Supplementary note: substitutions in a 63-residue minibinder against an oxidoreductase-like protein from Dikarya

The target is an oxidoreductase-like protein from Dikarya; the sequence used may be one domain of it.

Target sequence: MPYDANTTGTALAADYASQIANKTILTTGVSQKSLGGAFVTTLASASPALLILAGRSVAKIEETAEAIRAVVPNVPIRILELDLADKKSVRKAAATVLAWDDVPGIDVLMNNASIITNEYKTIDGVEQQFAVNHLGPFLFTNLVLPKVLAVKGRVVNVASEGHRFSNVRFMDLNFEDGKIYEKWRAYGQSKTATMLFSLALARRLGGRGLVTNSLHPGTILTPMASDMDLAVETEQLKAIDQYIGYYPKKPVMLKTLDQGVATHMFAAFEPGLKDHNGAFLIDCHVADPFVEFVTPWATSEVEAEKLWRLSEELVGEKFNW

Starting binder sequence: MSEVFKIFKKFYEKHTGEEMDEEVLEELNELYNSGKTDEMYELADEQGMLDNFMEFLMVLDAM

Structure prediction before any mutation:
């Protein structure tokens, strides 16, 4: 393997320079110090045609754009306001993208935005982490797919090793209206859904040239962790892992932010991934279920189809690809 | 000092009840920033904090 857990996004930007050049890349969740922010900053020096930076806070996106232009002054950047918690915002953002006559295709859609929260809350009757981490990206991706398909582009869905904490709870997405809500199991449900979404996309659209993968970025400090009491969180995770029988036997590698976006880069630009469509990626390779933890519930084709149909019902629109 | 090691210090002192050796923490940070991961883990092990460090990283890995 030419790449591993030590590989940096910077090194892959050099190796994939010809795959990045003249490409249009749309990325969600791009605040500074985030994985998405590091991803787009790393791409800027490899002559992309356009970086579309999407998120709910235009002001924070402008900060990232300014930081990129300080290093690469002429890189084309376009900002897209997109609140994945709000279906109206999602539909408006997608319509905006489709209306751009000067952007005929999207070569890479990087669904990187994510939340994790202790607060049980619903959005249109659906638990918040599932709504933001899965339904928002499901709707947005499907609405802009015509431009992804036009260039035989890629959809990358940032998932997590945390998918192990829960399957999709088809009979009770909301944890008994919050009565049994637990942040890590709700997070796991949402990341399992993210992995199943890549499987369903690959099955439905691989024959039309779509390449799509999900990934775990590794062990990186990001802003998502900044407000956590890690001692409390560690005890909660140990209890869940004990219950499911998960006992990790290999060292966890703490990555720098540059190492943390290497798998994003690999997912977006590695030519060999057309032969591994729908696969879950870790450390710049296809996860091997004999040595890496990938649960059956996140790789089930039946559950991926059930999830697609449920997701259509919840967003109120069918997508017949 | 990288933010991750500021947070690790806080975790370590809360979890163990012991004061963090600042020179060790600075050396861990330097090894991390230099990409010397194996040496960083070896130092943590030599100082008797490897298990605490691995538990600290568990949350970051789950996300």
């Amino acid at each position: 393997m030419p790449y591993d857990a030590n590989t940096t996004g910077t090194a892959l930007a050099a190796d994939y320079a010809s795959q990045i050049a003249n490409k249009t890349i749309l990325t969600t969740g791009v605040s500074q110090k985030s994985l998405g922010g590091a991803f787009v900053t790393t791409l800027a020096s490899a002559s992309p045609a356009l970086l579309i930076l999407a998120g709910r806070s235009v002001a924070k996106i402008e900060e990232t754009a300014e930081a990129i232009r300080a290093v690469v002054p002429n890189v084309p950047i376009r900002i897209l306001e997109l609140d994945l918690a709000d279906k109206k915002s999602v539909r408006k953002a997608a319509a905006t993208v489709l209306a751009w006559d000067d952007v005929p295709g999207i070569d890479v859609l990087m669904n990187n935005a994510s939340i994790i929260t202790n607060e049980y809350k619903t959005i249109d009757g659906v638990e918040q982490q599932f709504a933001v981490n899965h339904l928002g990206p499901f709707l947005f991706t499907n609405l802009v797919l015509p431009k992804v398909l036009a260039v035989k582009g890629r959809v990358v869905n940032v998932a997590s090793e945390g998918h192990r904490f829960s399957n999709v709870r088809f009979m009770d997405l909301n944890f008994e209206d919050g009565k049994i809500y637990e942040k890590w199991r709700a997070y796991g449900q949402s990341k399992t859904a993210t992995m199943l979404f890549s499987l369903a996309l690959a099955r439905r659209l691989g024959g039309r040239g779509l390449v799509t993968n999900s990934l775990h970025p590794g062990t990186i400090l990001t802003p998502m962790a900044s407000d956590m009491d890690l001692a409390v969180e560690t005890e909660q995770l140990k209890a869940i892992d004990q219950y499911i029988g998960y006992y990790p036997k290999k060292p966890v590698m703490l990555k720098t932010l540059d190492q943390g976006v290497a798998t994003h880069m690999f997912a977006a630009f590695e030519p060999g991934l057309k032969d591994h469509n729908g696969a879950f990626l870790i450390d710049c390779h296809v996860a091997d279920p004999f040595v890496e933890f990938v649960t059956p519930w996140a790789t089930s084709e039946v559950e991926a189809e059930k999830l697609w149909r449920l997701s259509e019902e919840l967003v109120g629109e069918k997508f017949n690809w | 000092m990288s933010e991750v090691f500021k947070i690790f210090k806080k975790f370590y002192e809360k979890h163990t009840g012991e004061e963090m050796d600042e020179e060790v923490l600075e050396e861990l940070n330097e090894l991390y920033n230099s990409g010397k991961t194996d040496e960083m883990y070896e130092l943590a092990d030599e100082q008797g904090m490897l298990d605490n460090f691995m538990e600290f990283l568990m949350v970051l890995d789950a996300m």

All structures and binding outcomes described here are the output of a structure prediction model, and none has been measured.

The first candidate carries three substitutions in helix 4 of the binder, Met54→Glu, Glu55→Met and Asp61→Arg. Together they likely make the binder, relative to the starting design, a much tighter binder, and all three are carried forward as the running best. Met54 lies against the target's Pro251 and Val252; Glu54 instead forms a salt bridge with the target's Lys250. Glu55 pairs with the target's Lys238 but sits near the like-charged Glu235, whereas Met55 rests on Ala231 and Thr234. Asp61 hydrogen-bonds to the target's His216 and Thr219; Arg61 forms a salt bridge with Glu161 and a hydrogen bond to Tyr246. Better charge matching at positions 54 and 61 may contribute, although the three effects are not separated.

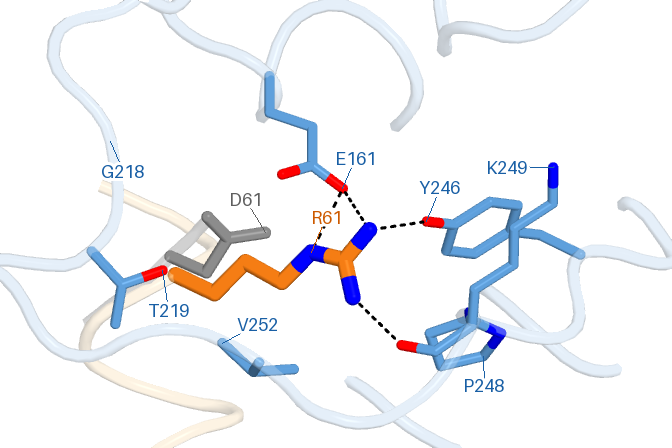
Close-up of Asp61→Arg in the binder, with the old side chain in gray, the new one in orange and target residues, including Glu161, Thr219, Tyr246 and Val252, in blue. These views use one predicted model apiece and draw its polar contacts as dashes; the text goes by what most predictions agree on, which may be fewer bonds.

The next candidate combines Leu31→Tyr in helix 2 with Leu50→Ile and Leu57→Ala in helix 4. This variant is thought to leave the binder less able to bind the target, so the running best is unchanged. Neither position 31 nor position 50 has a steady target contact before or after. Leu57 touches the target's Val252 and Leu254, and Ala57 keeps only Val252. The binder's Val4 also loses Leu254. The shorter alanine probably fills this greasy patch less well, but its share of the loss is not isolated.

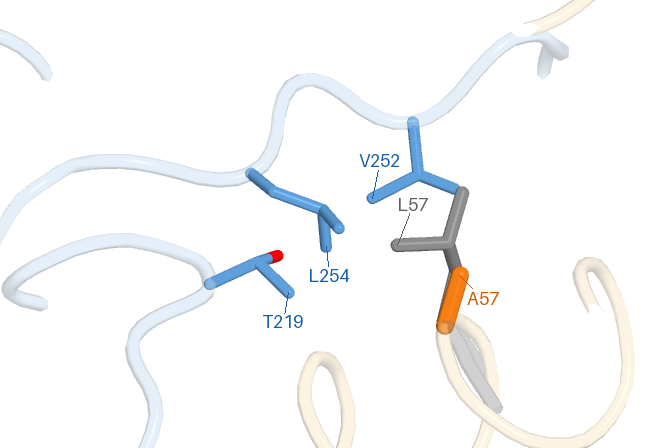
Close-up of Leu57→Ala in the binder, with the target's Thr219, Val252 and Leu254.

Another candidate joins Phe5→Met in helix 1, Leu31→Tyr in helix 2 and Met58→Tyr in helix 4. Its affinity, set against the running best, is predicted to come out ahead, and the three substitutions are carried forward. Met5 largely gives up the contact that Phe5 makes with the target's Leu254, and Tyr31 still reaches nothing on the target. Met58 lies against the target's Thr234, Leu237 and Lys238. Tyr58 keeps these neighbors, adds Pro248, and hydrogen-bonds to Asp241 and to the backbone of Leu237 and Lys238. An aromatic ring with a polar end plausibly suits this mixed surface, though the gain belongs to the set.

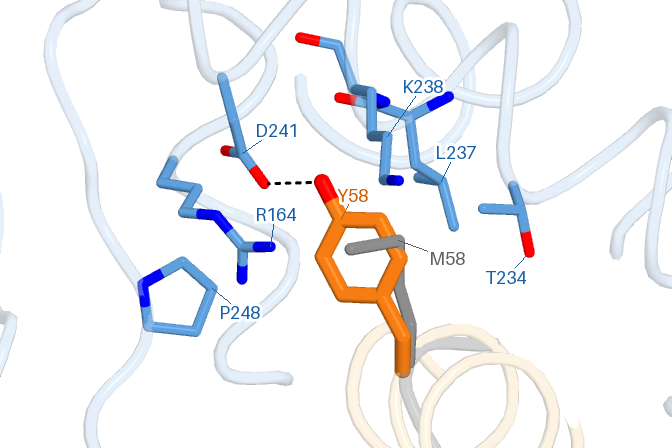
Close-up of Met58→Tyr in the binder, with target residues including Thr234, Leu237, Lys238, Asp241 and Pro248.

The following candidate carries Glu3→Ala in helix 1 and Met55→Gly and Val59→Phe in helix 4. These substitutions likely make the binder, relative to the running best, a far looser binder, and they are dropped. Ala3 has little left of Glu3's contact with the target's Leu221. Gly55 loses Met55's contact with Ala231 and meets Thr234 only through a backbone hydrogen bond. Phe59 stays on the target's Trp184, Leu230 and Glu233, gaining Ala225 and Met228 but losing Leu237. Glycine offers no side chain and tends to loosen a helix, which may account for part of the drop.

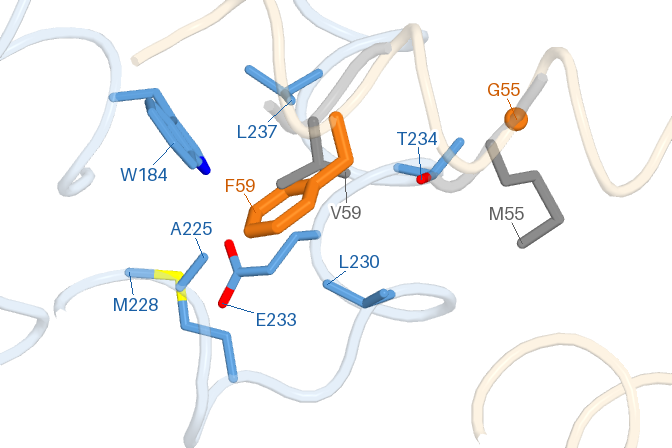
Close-up of Val59→Phe and Met55→Gly in the binder, with target residues including Trp184, Met228, Leu230, Thr234 and Leu237.

Next come Tyr32→Phe in helix 2, Leu57→Ala in helix 4 and Met63→Leu in the loop at the C-terminal end. The variant is thought to leave the binder less able to bind the target, and the running best stands. Phe32 still rests on the target's Leu254, Lys255 and Thr256 but loses Tyr32's hydrogen bond to the backbone of Lys255. Ala57 again keeps Val252 and loses Leu254. Leu63 holds the contacts of Met63 and adds the target's Ile116. The missing hydroxyl at position 32 and the shortened side chain at position 57 are both plausible contributors, and the candidate does not tell them apart.

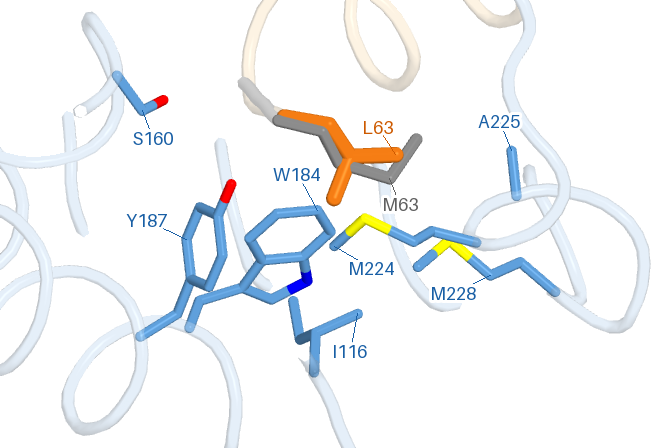
Close-up of Met63→Leu in the binder, with target residues including Ile116, Trp184, Tyr187 and Met224.

A single substitution follows, Phe56→Leu in helix 4. The affinity of this variant, set against the running best, is predicted to come out ahead, and Leu56 is carried forward. Both side chains lie against the target's Leu230, so the direct contact does not explain the gain. Elsewhere, the binder's Ile7 gains the target's Ser226 and Phe11 gains Ala231, while Tyr58 loses its hydrogen bond to the backbone of Leu237. The smaller side chain may permit these slight shifts, but that remains a guess.

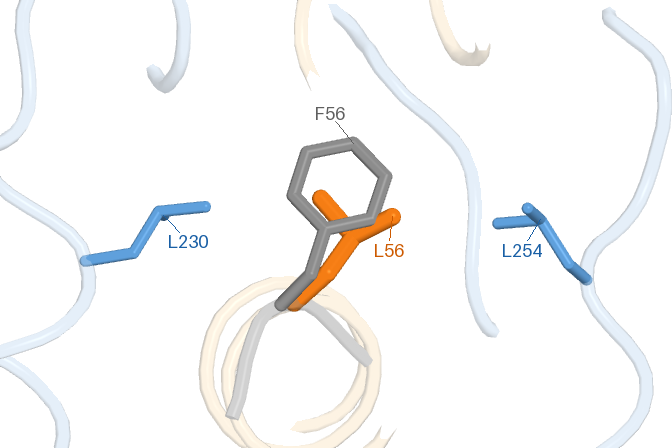
Close-up of Phe56→Leu in the binder, with the target's Leu230 and Leu254.

Leu28→Ile, in helix 2, is also tested alone. It likely makes the binder, relative to the running best, a looser binder, and Leu28 is retained. Neither side chain has a steady contact with the target. Changes appear at a distance: the binder's Lys10 gains a salt bridge with the target's Asp227, while Val4 loses Leu254, Phe11 loses Ala231 and Thr37 loses Met253. Leu28 may therefore matter to the binder's own packing, which the target contacts cannot confirm.

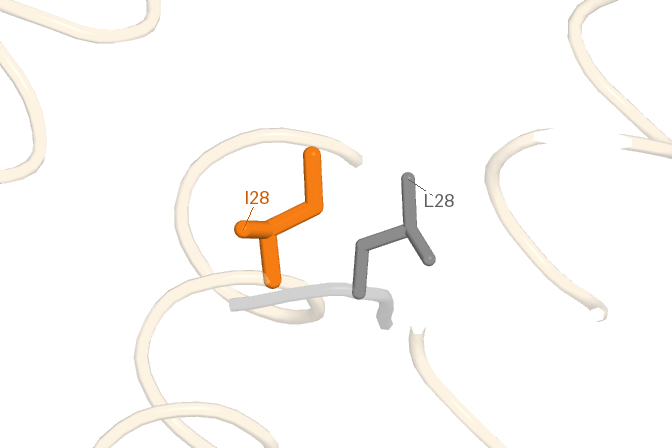
Close-up of Leu28→Ile in the binder, with no target residue close enough to be drawn.

The next candidate combines Ile7→Phe in helix 1 with Leu56→Val, Arg61→Met and Ala62→Val in helix 4. The variant is thought to leave the binder about as able to bind the target, and none of the four is carried forward. Phe7 keeps the target's Leu221 and exchanges Ser226 for Ala225 and Leu230. Val56 still touches Leu230, and Val62 keeps every contact of Ala62. Met61 loses Arg61's salt bridge with the target's Glu161 and its hydrogen bonds to Tyr246 and the backbone of Lys249, yet stays against Thr219, Pro248 and Val252. Nonpolar contact may offset the lost charge pairing here, unless another member of the set compensates.

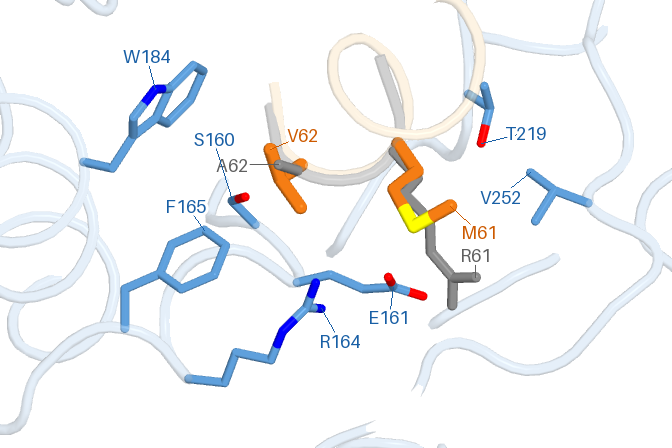
Close-up of Arg61→Met and Ala62→Val in the binder, with target residues including Ser160, Glu161, Phe165, Trp184 and Val252.

Val4→Phe in helix 1, Thr37→Asn in helix 3 and Met55→Thr in helix 4 are tried together. The affinity of this variant, set against the running best, is predicted to come out far behind, and the three are dropped. Phe4 touches the same target residues as Val4, Leu221 and Leu254. Asn37 leaves the target's Pro251 for Leu254, where it also hydrogen-bonds to the backbone. Thr55 keeps Thr234 but loses Ala231, and the binder's Tyr32 loses its hydrogen bond to the backbone of Lys255. The shorter, more polar Thr55 may be a poorer match for this nonpolar spot, although the three are not separated.

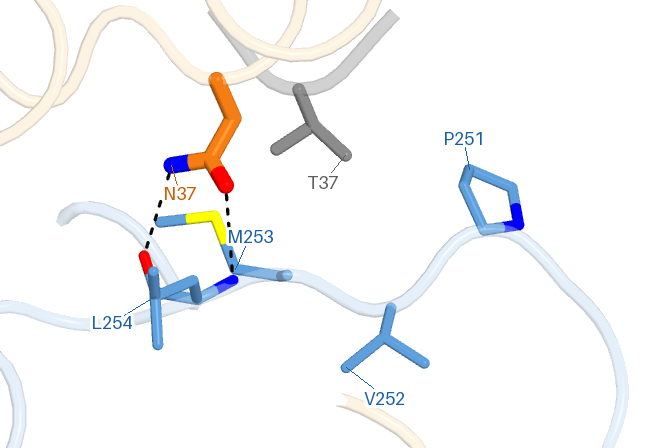
Close-up of Thr37→Asn in the binder, with the target's Pro251, Val252, Met253 and Leu254.

Another set holds His15→Tyr in helix 1, Tyr41→Leu in helix 3 and Tyr58→His in helix 4. It likely makes the binder, relative to the running best, a far looser binder, and the earlier residues stay. Tyr15 gains a firmer contact with the target's Ala231. Leu41 remains on Pro251 but lacks Tyr41's hydrogen bond to the backbone of Val252. His58 keeps the target's Thr234, Leu237 and Pro248 and loses both Lys238 and the hydrogen bond to Asp241. Losing polar contacts at two tyrosine positions is a plausible cause, with the shares unknown.

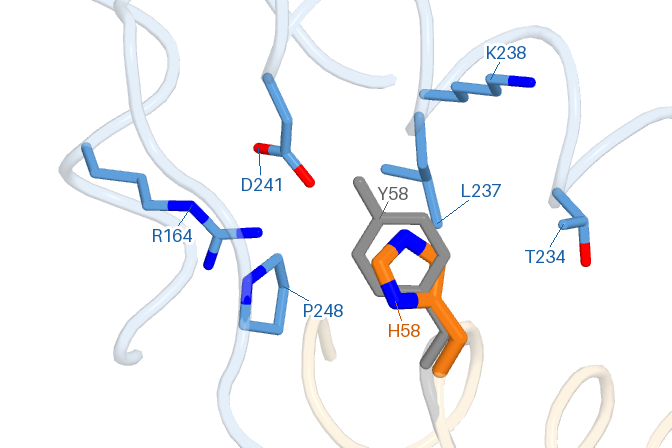
Close-up of Tyr58→His in the binder, with target residues including Thr234, Leu237, Lys238, Asp241 and Pro248.

The candidate after that carries Met5→Pro, Phe11→Tyr and His15→Asn in helix 1 and Arg61→Pro in helix 4. The variant is thought to leave the binder far less able to bind the target, and nothing is carried forward. Pro5 and Asn15 lose what little target contact their predecessors have. Tyr11 stays on the target's Leu230 and hydrogen-bonds to the backbone of Met228 and Leu230, but leaves Ala231. Pro61 retains only Thr219, without the salt bridge to Glu161. Because proline fits poorly inside a helix, the two prolines are likely suspects.

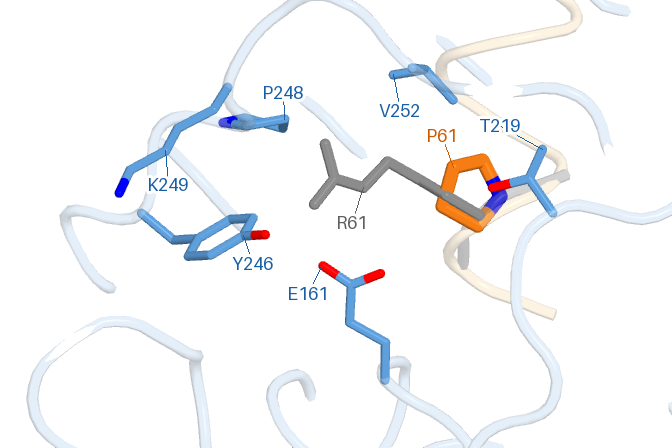
Close-up of Arg61→Pro in the binder, with target residues including Glu161, Thr219, Tyr246, Pro248 and Val252.

Met63→Leu returns, this time alone. Its affinity, set against the running best, is predicted to come out about even, and Met63 stays for now. Leu63 keeps the neighbors of Met63, the target's Trp184, Met224, Ala225 and Met228, and adds contact with Ile116 and Tyr187. The backbone hydrogen bonds to Ser160 and Tyr187 persist. Two nonpolar side chains of similar size appear interchangeable in this pocket.

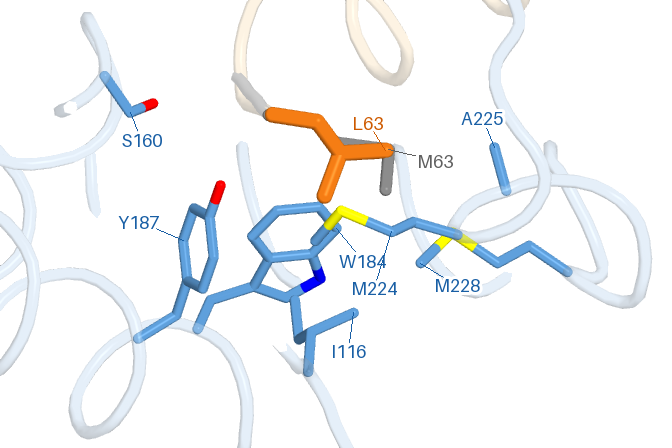
Close-up of Met63→Leu in the binder as a lone substitution, with target residues including Ile116, Trp184, Tyr187 and Met228.

The same Met63→Leu then appears with Glu18→Gln in a loop, Asn33→Leu in helix 2 and Glu42→Ala in helix 3. Together they likely make the binder, relative to the running best, a tighter binder, and all four are carried forward. Leu63 makes the same contacts as when tested alone. Positions 18 and 42 have no steady target contact, and position 33 only grazes the target's Thr256 before and after. Since Leu63 by itself comes out even, the gain seems to need the other substitutions, but the contacts do not show how.

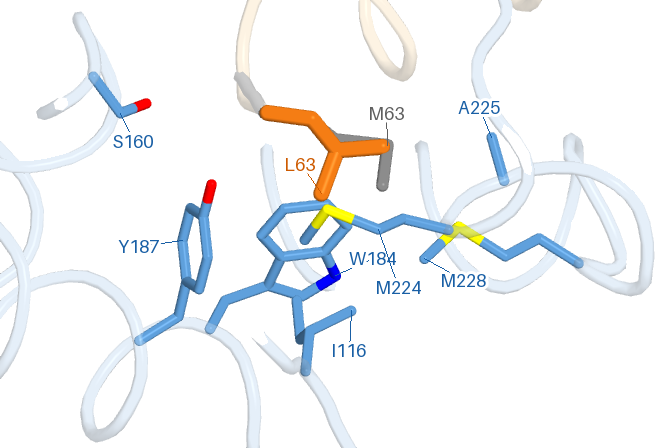
Close-up of Met63→Leu in the binder, here one of four substitutions, with target residues including Ile116, Ser160, Trp184 and Ala225.

Leu56→Ile, in helix 4, is examined alone. This variant is thought to leave the binder far less able to bind the target, and Leu56 is kept. Ile56 still touches the target's Leu230. Around it, the binder's Phe11 exchanges Ala231 for Leu221 and Ser226, Met55 loses Ala231, and Val59 loses Trp184. The differently shaped side chain may disturb its surroundings. Branching alone is not a safe explanation, since Val56 is part of a set that comes out even.

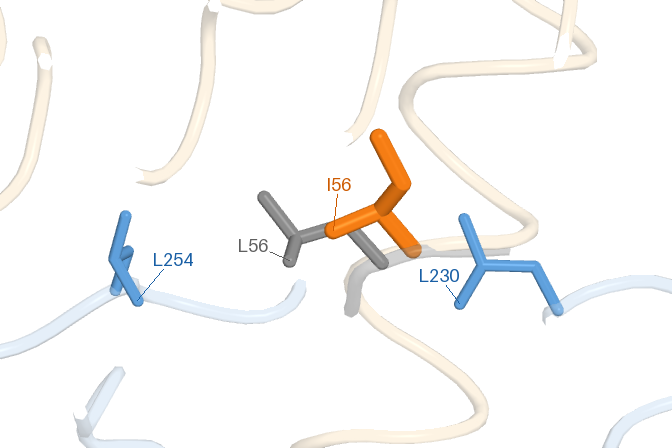
Close-up of Leu56→Ile in the binder, with the target's Leu230 and Leu254.

A further candidate carries Leu33→Ile in helix 2, Gly35→Glu in the following loop and Thr37→Asn in helix 3. Its affinity, set against the running best, is predicted to come out behind, and the three are dropped. Ile33 loses the faint contact with the target's Thr256. Glu35 gains a hydrogen bond to Thr256 and contact with Gln259, and Asn37 exchanges Pro251 for Met253 and a hydrogen bond to the backbone of Leu254. The added polar contacts do not bring a predicted gain, and the contact changes do not explain why.

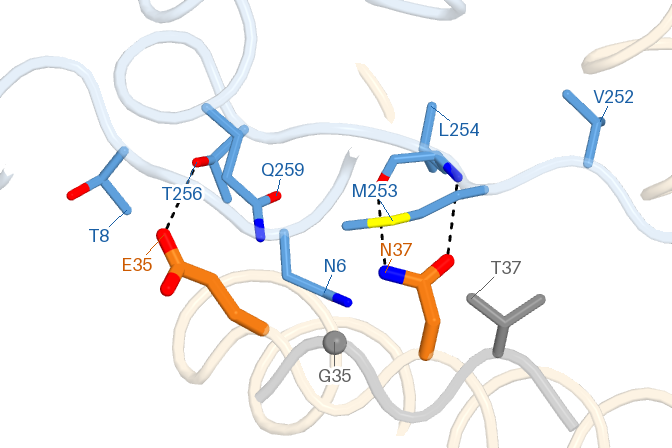
Close-up of Thr37→Asn and Gly35→Glu in the binder, with target residues including Asn6, Met253, Leu254, Thr256 and Gln259.

Phe11→Leu, in helix 1, is a single substitution. It likely makes the binder, relative to the running best, a looser binder, and Phe11 remains. Phe11 rests on the target's Leu230 and Ala231; Leu11 sits on Ala225 and Ser226 instead. The binder's Val4 also loses Leu254, and Leu63 loses Tyr187. The smaller, non-aromatic side chain probably cannot cover the same nonpolar patch.

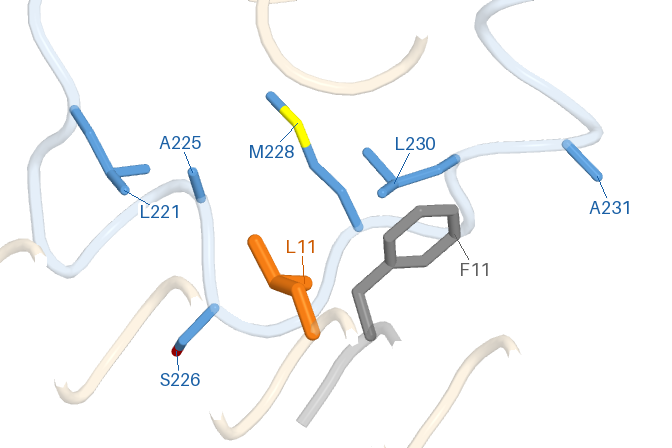
Close-up of Phe11→Leu in the binder, with target residues including Leu221, Ala225, Ser226, Leu230 and Ala231.

The overall best is therefore the candidate that adds Glu18→Gln, Asn33→Leu, Glu42→Ala and Met63→Leu to the earlier gains, and it is predicted to bind far better than the starting design.

Final binder sequence: MSEVMKIFKKFYEKHTGQEMDEEVLEELNEYYLSGKTDEMYALADEQGMLDNFEMLLYVLRAL

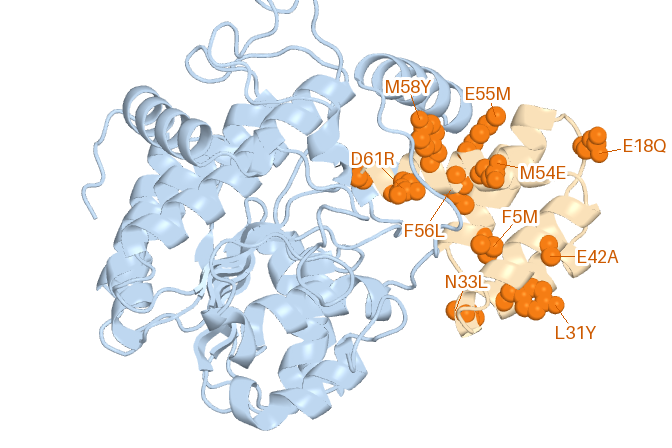
The whole final complex, with the target in pale blue, the binder in pale orange and the side chains that differ from the starting design as orange spheres.

Taken together, the predictions favor a binder whose helix 4 carries most of the interface. Position 56 favors leucine over phenylalanine or isoleucine, and both comparisons are made in isolation. Position 63 accepts methionine or leucine equally in the pocket around the target's Trp184 and Met224. Position 58 appears to want tyrosine, near Leu237 and Asp241, and position 55 a methionine over Ala231 and Thr234; sets that replace either one come out far behind. Leu57 is best kept long enough to reach Leu254, since both sets that shorten it to alanine lose ground.

Charge calls for more caution. Glu54 facing the target's Lys250 and Arg61 facing Glu161 arrive with a large predicted gain, yet a set containing Met61 comes out even, so arginine is helpful at most and not clearly required. In helix 1, phenylalanine at position 11 is favored over leucine, and a set with tyrosine there also fails. Tyr32 and Tyr41, which hydrogen-bond to the target's backbone, are prudent to keep, though their replacements are tested only within sets. Leu28 deserves keeping despite touching nothing on the target. The predictions advise against proline within the helices, glycine or threonine at position 55, and asparagine at position 37, with the reservation that each of these is seen only alongside other substitutions. New contacts alone are a poor guide, as several losing candidates gain some.